Designing a nanobody against a winged helix-turn-helix regulator

How can a binder grip a surface where oily side chains lie among charges of both signs? Covering the oily ones is favorable, but burying a charge without a partner has a cost. That is the problem posed by this site on a winged helix-turn-helix transcriptional regulator from Actinomycetes. All structures and outcomes here come from a computational model and have not been checked by experiment.

The target: MHAFDVLGDPVRRRLLELLADGERPAGEITAIVQAEFGVSQPAVSQHLRVLRESGFTSVRPVGARQEKGEEGQWPLRRTN

The starting nanobody: EVQLVESGGGLVQAGGSLRLSCVASGISISGKTLAWYRQPPGNERDWVATITARAPVYADSVKGRFTVSRDNAKNTLYLQMNSLEPEDTATYYCWDQYARIWGQGTLVTVSS

Backbone model:
């Protein structure tokens, strides 16, 4: 089952838990998970991509932050 | 009623230090995820630091200079800011994830 496979990973479950109460900047969520699980930033980015592509999360792009290279401050939110 | 009240802001020279406080009332902060954000003049609100039950974490721009902590007995979240730079000038807010509230903010101005 697609959803079951996505949610079988403890890092991805923690990412969703951190978003349960609202939006958070992508950089904040990444830093929390890196510290809690001892995983690399690229590993967290891959988990975030899996969640986004599977429809569990979305990013709200902020153009001014993209022009300044501040994409880590873009809000992440849970979809459902 | 749940409230967060920030204090400790002011004018400080570059290289200086300040400690900000965020006193919570109406809720206990023990074991909760709490964060500091800041809004530079004319800009969006940026994440600064978060403390969870397990670990503090920091934005890259403040690592090594800022320390977030809590004192459960005083129901207070702290942000110790060292080696301040003009780019740290902003209104600083604390955030409580569970109550989904912001404080009123405290202004920090760092002069060169």
């Amino acid at each position: 089952m697609h959803a079951f496979d996505v949610l079988g990973d403890p890092v991805r479950r923690r990412l969703l838990e951190l978003l349960a109460d609202g939006e958070r900047p992508a950089g904040e969520i990444t830093a929390i998970v890196q510290a809690e699980f001892g995983v690399s930033q690229p590993a967290v980015s891959q988990h975030l991509r899996v969640l986004r592509e599977s429809g569990f999360t979305s990013v709200r792009p902020v153009g001014a932050r993209q022009e300044k290279g501040e994409e880590g401050q873009w809000p992440l939110r849970r979809t459902n | 009623e749940v409230q967060l009240v920030e204090s400790g802001g002011g004018l400080v020279q570059a290289g200086g230090s300040l400690r900000l406080s965020c006193v919570a009332s109406g809720i206990s902060i023990s074991g909760k995820t709490l964060a500091w954000y800041r809004q530079p003049p004319g800009n969006e609100r940026d994440w600064v630091a978060t403390i969870t039950a397990r670990a503090p974490v920091y934005a890259d721009s403040v690592k090594g200079r800022f320390t977030v902590s809590r004192d459960n007995a005083k129901n207070t979240l702290y942000l110790q800011m060292n080696s301040l730079e003009p780019e740290d000038t902003a209104t600083y807010y604390c955030w409580d994830q569970y109550a989904r509230i912001w404080g009123q903010g405290t202004l920090v101005t760092v002069s060169s």

Residues are numbered sequentially along each chain, not by an antibody scheme. Every mutation is in the nanobody, and each step is compared with the template, the best design so far.

1. What happens with V57->I in CDR2 and Q97->I in CDR3? V57 rests on the target's A31 and I32, while Q97 lies against D21 and hydrogen-bonds to R24. The variant is expected to be a much weaker binder, and it has no reliable pose. Isoleucine cannot hydrogen-bond to R24, which may matter, although the two mutations are not separated.

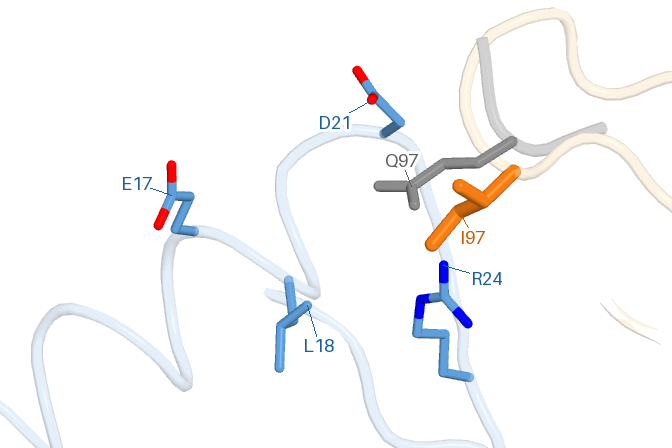
Q97->I near the target's E17, L18, D21 and R24, with the old side chain gray, the new one orange and target residues blue. Throughout, dashed lines are the polar contacts of just the one model drawn; the discussion ignores those that don't recur across predictions.

2. How do T50->K, R54->Q and R100->N fare? In CDR2, T50 hydrogen-bonds to the target's E28, and R54 forms a salt bridge with E36 while close to the like-charged R14. In CDR3, R100 lies against the target's D21 and bonds to its backbone. This is a far poorer predicted binder. Its placement is uncertain, but losing two arginines beside acidic residues is a plausible cause.

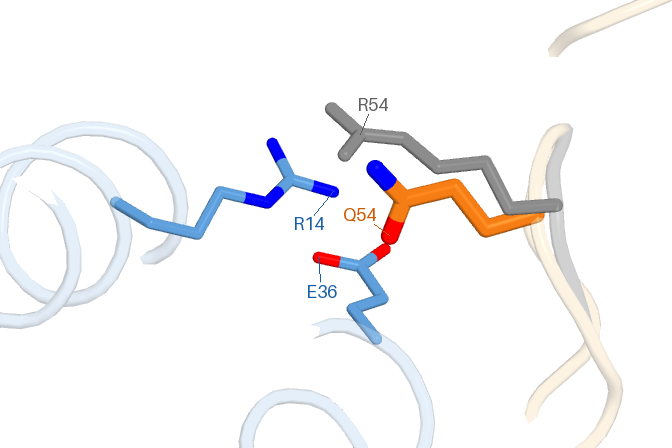
R54->Q beside the target's R14 and E36.

3. What about A35->S in CDR1, V57->I and Y98->F in CDR3? The nanobody's A35 grazes the target's E28, V57 covers A31 and I32, and Y98 only brushes D21. Predicted binding is about the same, so the template stays. S35 gains a hydrogen bond to E28, with no net benefit, while I57 and F98 keep the old contacts. Since I57 is tolerated here, Q97->I becomes the likelier culprit in step 1.

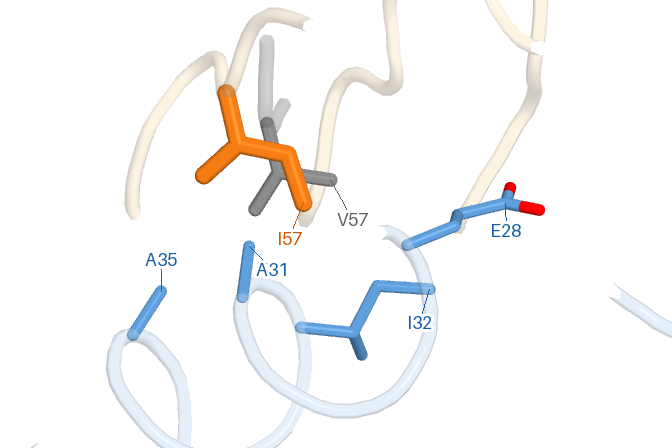
V57->I with the target's E28, A31, I32 and A35.

4. What follows from T50->S, R54->L and R100->Y? The old residues bond to the target's E28, E36 and D21 backbone, respectively. A much weaker binder is expected, and the model cannot place it with confidence. Serine keeps a hydroxyl, but neither leucine nor tyrosine replaces the positive charge that may suit this acidic surface.

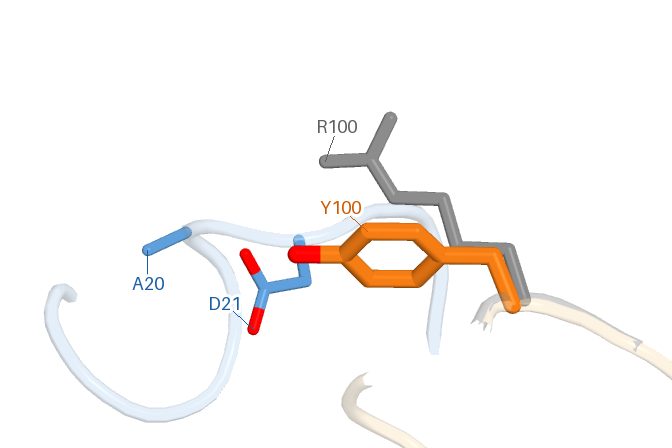
R100->Y near the target's A20 and D21.

5. Where do A35->V and R54->A lead? The nanobody's A35 hardly reaches the target's E28, whereas R54 pairs with E36. The result is a poorer predicted binder, with no dependable pose. The lost salt bridge could explain this, as could crowding by valine.

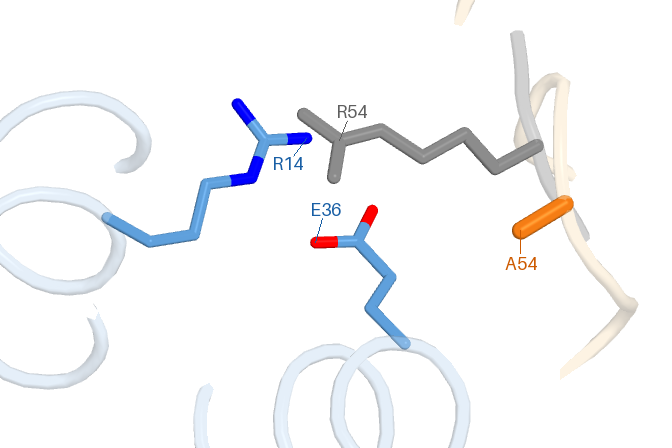
R54->A with the target's R14 and E36.

6. What do T50->S, R54->D and Q97->D do together? T50 bonds to the target's E28, R54 to E36 and Q97 to R24. This design is expected to be a weaker binder, and its pose is unresolved. Aspartate at 54 may repel E36, and any attraction between D97 and R24 is apparently not enough to compensate.

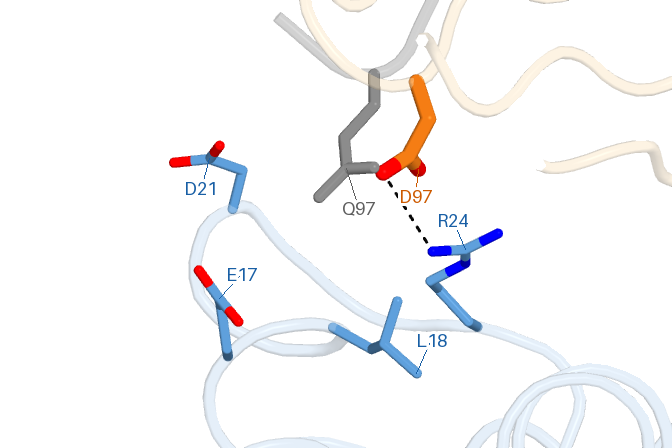
Q97->D among the target's E17, L18, D21 and R24.

7. How does the pair T50->H and R100->Y perform? T50 sits against the target's E28 and R100 against D21, each making a hydrogen bond. The pair gives a far poorer predicted binder, with no trustworthy pose. R54 is untouched, so changes at 50 and 100 can do harm without it, perhaps because the rings fit those contacts badly.

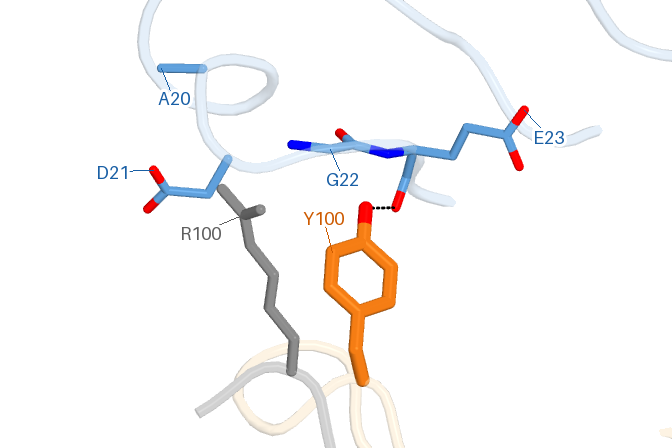
R100->Y beside the target's A20, D21, G22 and E23.

8. And if the same positions take T50->D and R100->S, replacing the partners of the target's E28 and D21? The variant is expected to be a much weaker binder, and no clear pose emerges. D50 would bring a negative charge up to E28, and serine probably lacks the reach to touch D21.

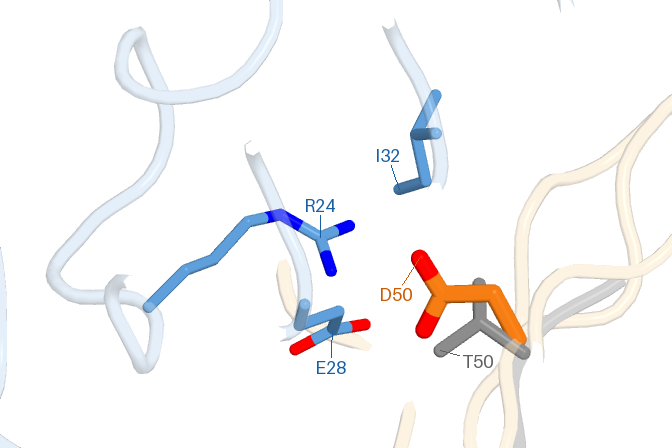
T50->D near the target's R24, E28 and I32.

9. What comes of A35->L, Y98->W and R100->Q? The nanobody's A35 and Y98 just skim the target's E28 and D21, while R100 bonds to the D21 backbone. This is a much poorer predicted binder that cannot be positioned reliably. T50 and R54 both remain, so suspicion falls on the lost arginine or the added bulk.

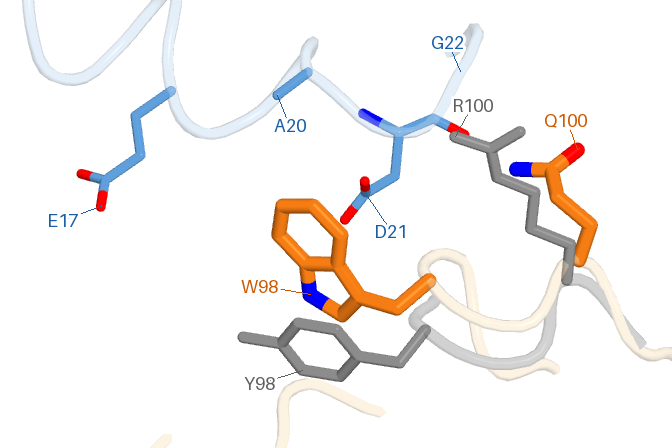
R100->Q and Y98->W with the target's E17, A20, D21 and G22.

10. What is the effect of T50->R, T52->S and A55->D, all in CDR2? T50 bonds to the target's E28, T52 leans on I32, and A55 grazes the target's A35. The model expects a far weaker binder and offers no firm pose. Arginine might seem a natural partner for E28, but two new charges and a lost methyl group may suit the nonpolar patch nearby poorly.

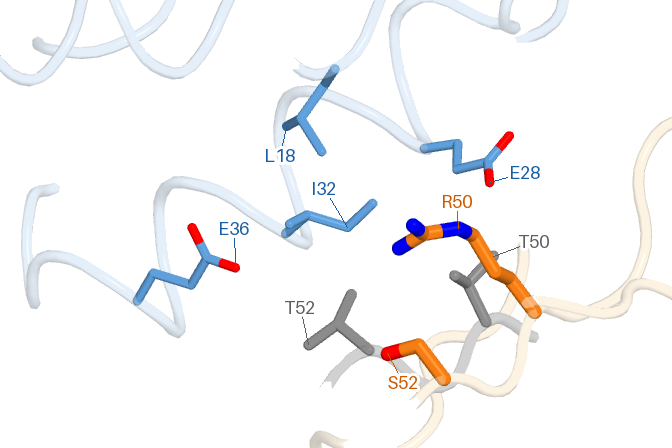
T50->R and T52->S near the target's L18, E28, I32 and E36.

11. How does T33->Q in CDR1 fare with T50->L and R54->N? T33 scarcely meets the target's R24, while T50 and R54 hold E28 and E36. The design is a poorer predicted binder, of uncertain placement. Leucine cannot hydrogen-bond and asparagine cannot form a salt bridge, so both acids may be left less well partnered.

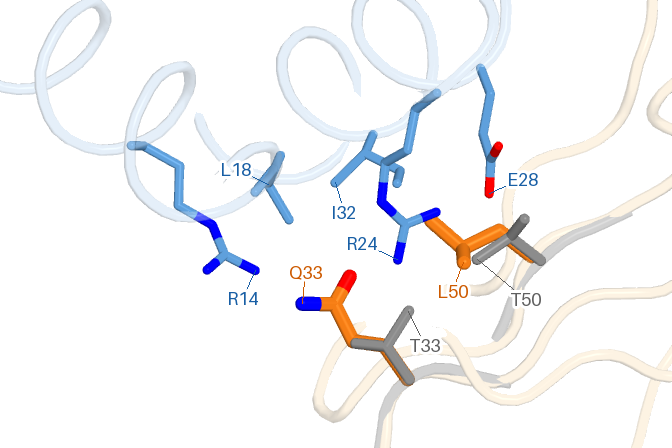
T50->L and T33->Q with the target's R14, L18, R24, E28 and I32.

12. What about T33->V, T50->I and R54->G, which replace the light touch on the target's R24 and the bonds to E28 and E36? A much weaker binder is expected, without a credible pose. Valine and isoleucine keep threonine's branching but lack its hydroxyl, and glycine has no side chain, so lost polar contacts are a possible cause.

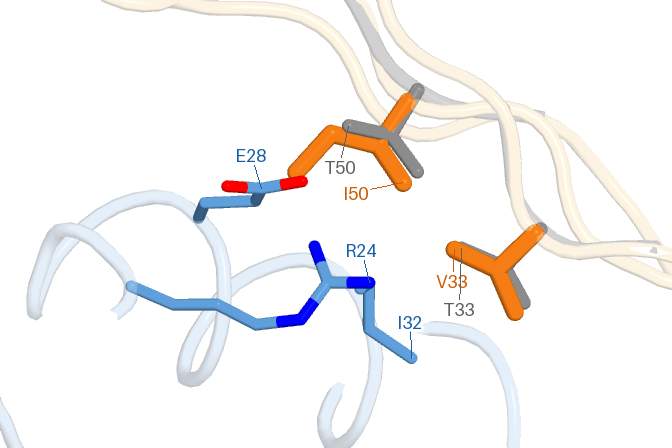
T50->I and T33->V near the target's R24, E28 and I32.

13. What happens with A55->G, Q97->E and Y98->D? A55 grazes the target's A35, Q97 touches D21 and bonds to R24, and Y98 brushes D21. This is a far better predicted binder, and it becomes the template. The pose shifts: E97 forms a salt bridge with the target's R24, despite lying near E28, and D98 forms another with R14. G55 still just touches A35. The nanobody's T33 gains a hydrogen bond to E36, while its framework loses links to the target's P25 and R65. Pairing both arginines probably drives the gain, though no mutation is tested alone.

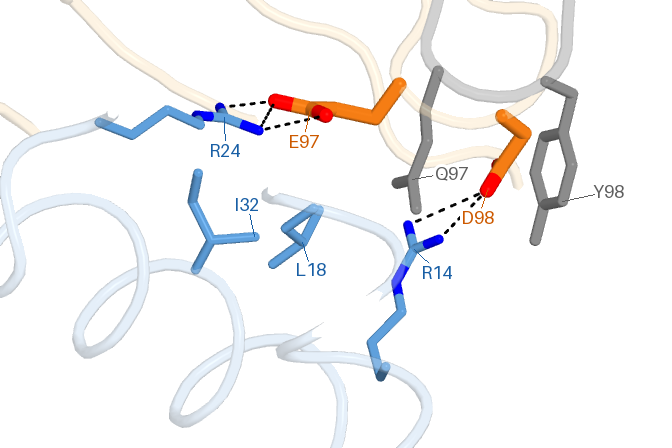
Q97->E and Y98->D with the target's R14, L18, R24 and I32.

14. How does this template respond to T50->K, W95->E in CDR3 and R100->D? T50 now rests on the target's I32, W95 barely reaches D21, and R100 forms a salt bridge with D21. The variant is expected to be a much weaker binder, and its pose is doubtful. Lysine would put a charge against oily I32, and the two new acids could repel D21.

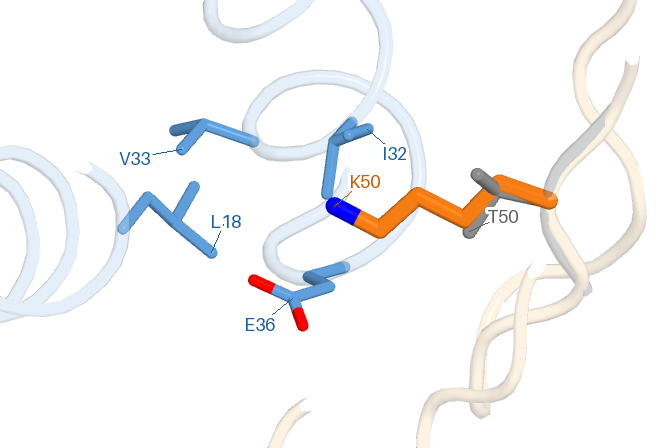
T50->K near the target's L18, I32, V33 and E36.

15. What do T52->G and A53->S bring to CDR2? T52 lies against the target's A35 and E36 and bonds to the A35 backbone, while A53 has no lasting contact. They give a better predicted binder, and both are carried forward. G52 hardly touches the target, but S53 hydrogen-bonds to the backbone at A35 and E36, and R54 at A35 and F37. V57 gains contact with the target's Q34. Glycine may let the loop settle against the end of this helix, where backbone groups are available for bonding.

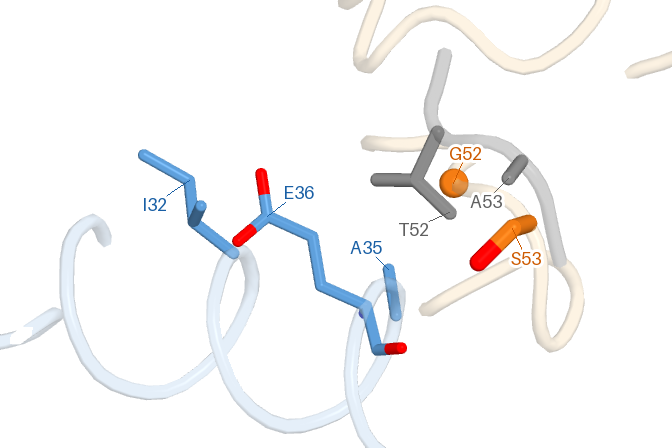
T52->G and A53->S beside the target's I32, A35 and E36.

16. What results from T50->Y and P56->A in CDR2? T50 rests on the target's I32, and P56 makes no persistent contact. This design is expected to be a stronger binder and becomes the template. Y50 also lies on I32, and A56 stays clear of the target. G55 gains a backbone bond to the target's A35, while S53 loses its own and R54 loses its bond to F37. The ring may cover I32 better, or removing proline may relax the loop; the contacts do not settle which.

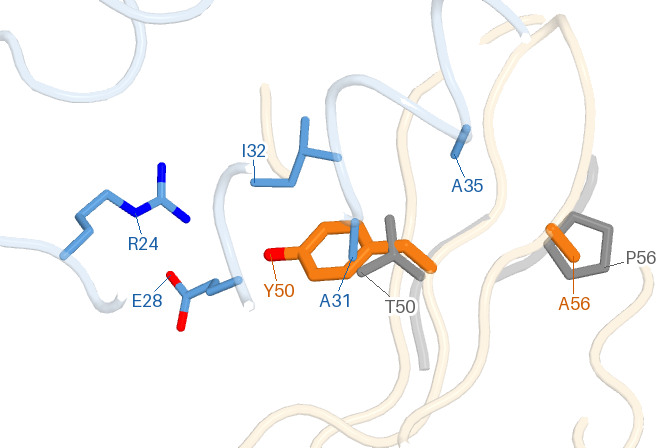
T50->Y and P56->A with the target's R24, E28, A31, I32 and A35.

The design from step 16 is the best overall, a far better predicted binder than the start, with a confidently modelled interface: EVQLVESGGGLVQAGGSLRLSCVASGISISGKTLAWYRQPPGNERDWVAYIGSRGAVYADSVKGRFTVSRDNAKNTLYLQMNSLEPEDTATYYCWDEDARIWGQGTLVTVSS

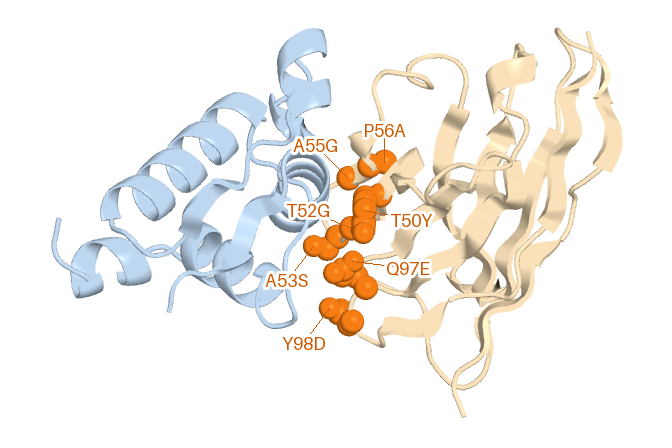
The final complex, with the target pale blue, the nanobody pale orange and side chains that differ from the start as orange spheres.

So what does this target want? The predictions favor acidic side chains at nanobody positions 97 and 98, facing the target's R24 and R14, with E97 also resting on L18. They favor nonpolar cover for the target's A31 and I32 from W47, Y50 and V57, and hydroxyls on T33 and Y37 to bond with E36 and E28. In CDR2, they favor small residues at 52, 53, 55 and 56, in a loop that hydrogen-bonds to the target's backbone at A35 and E36.

They argue against a charge at 50, a nonpolar residue at 97, or giving up R54 or R100, although all of these changes came with other mutations, and most were tried only in the starting pose. The final model still places like charges together, with the nanobody's D46 near E28, D98 near E36 and R100 near R24, so any added charge should be judged against all its neighbors.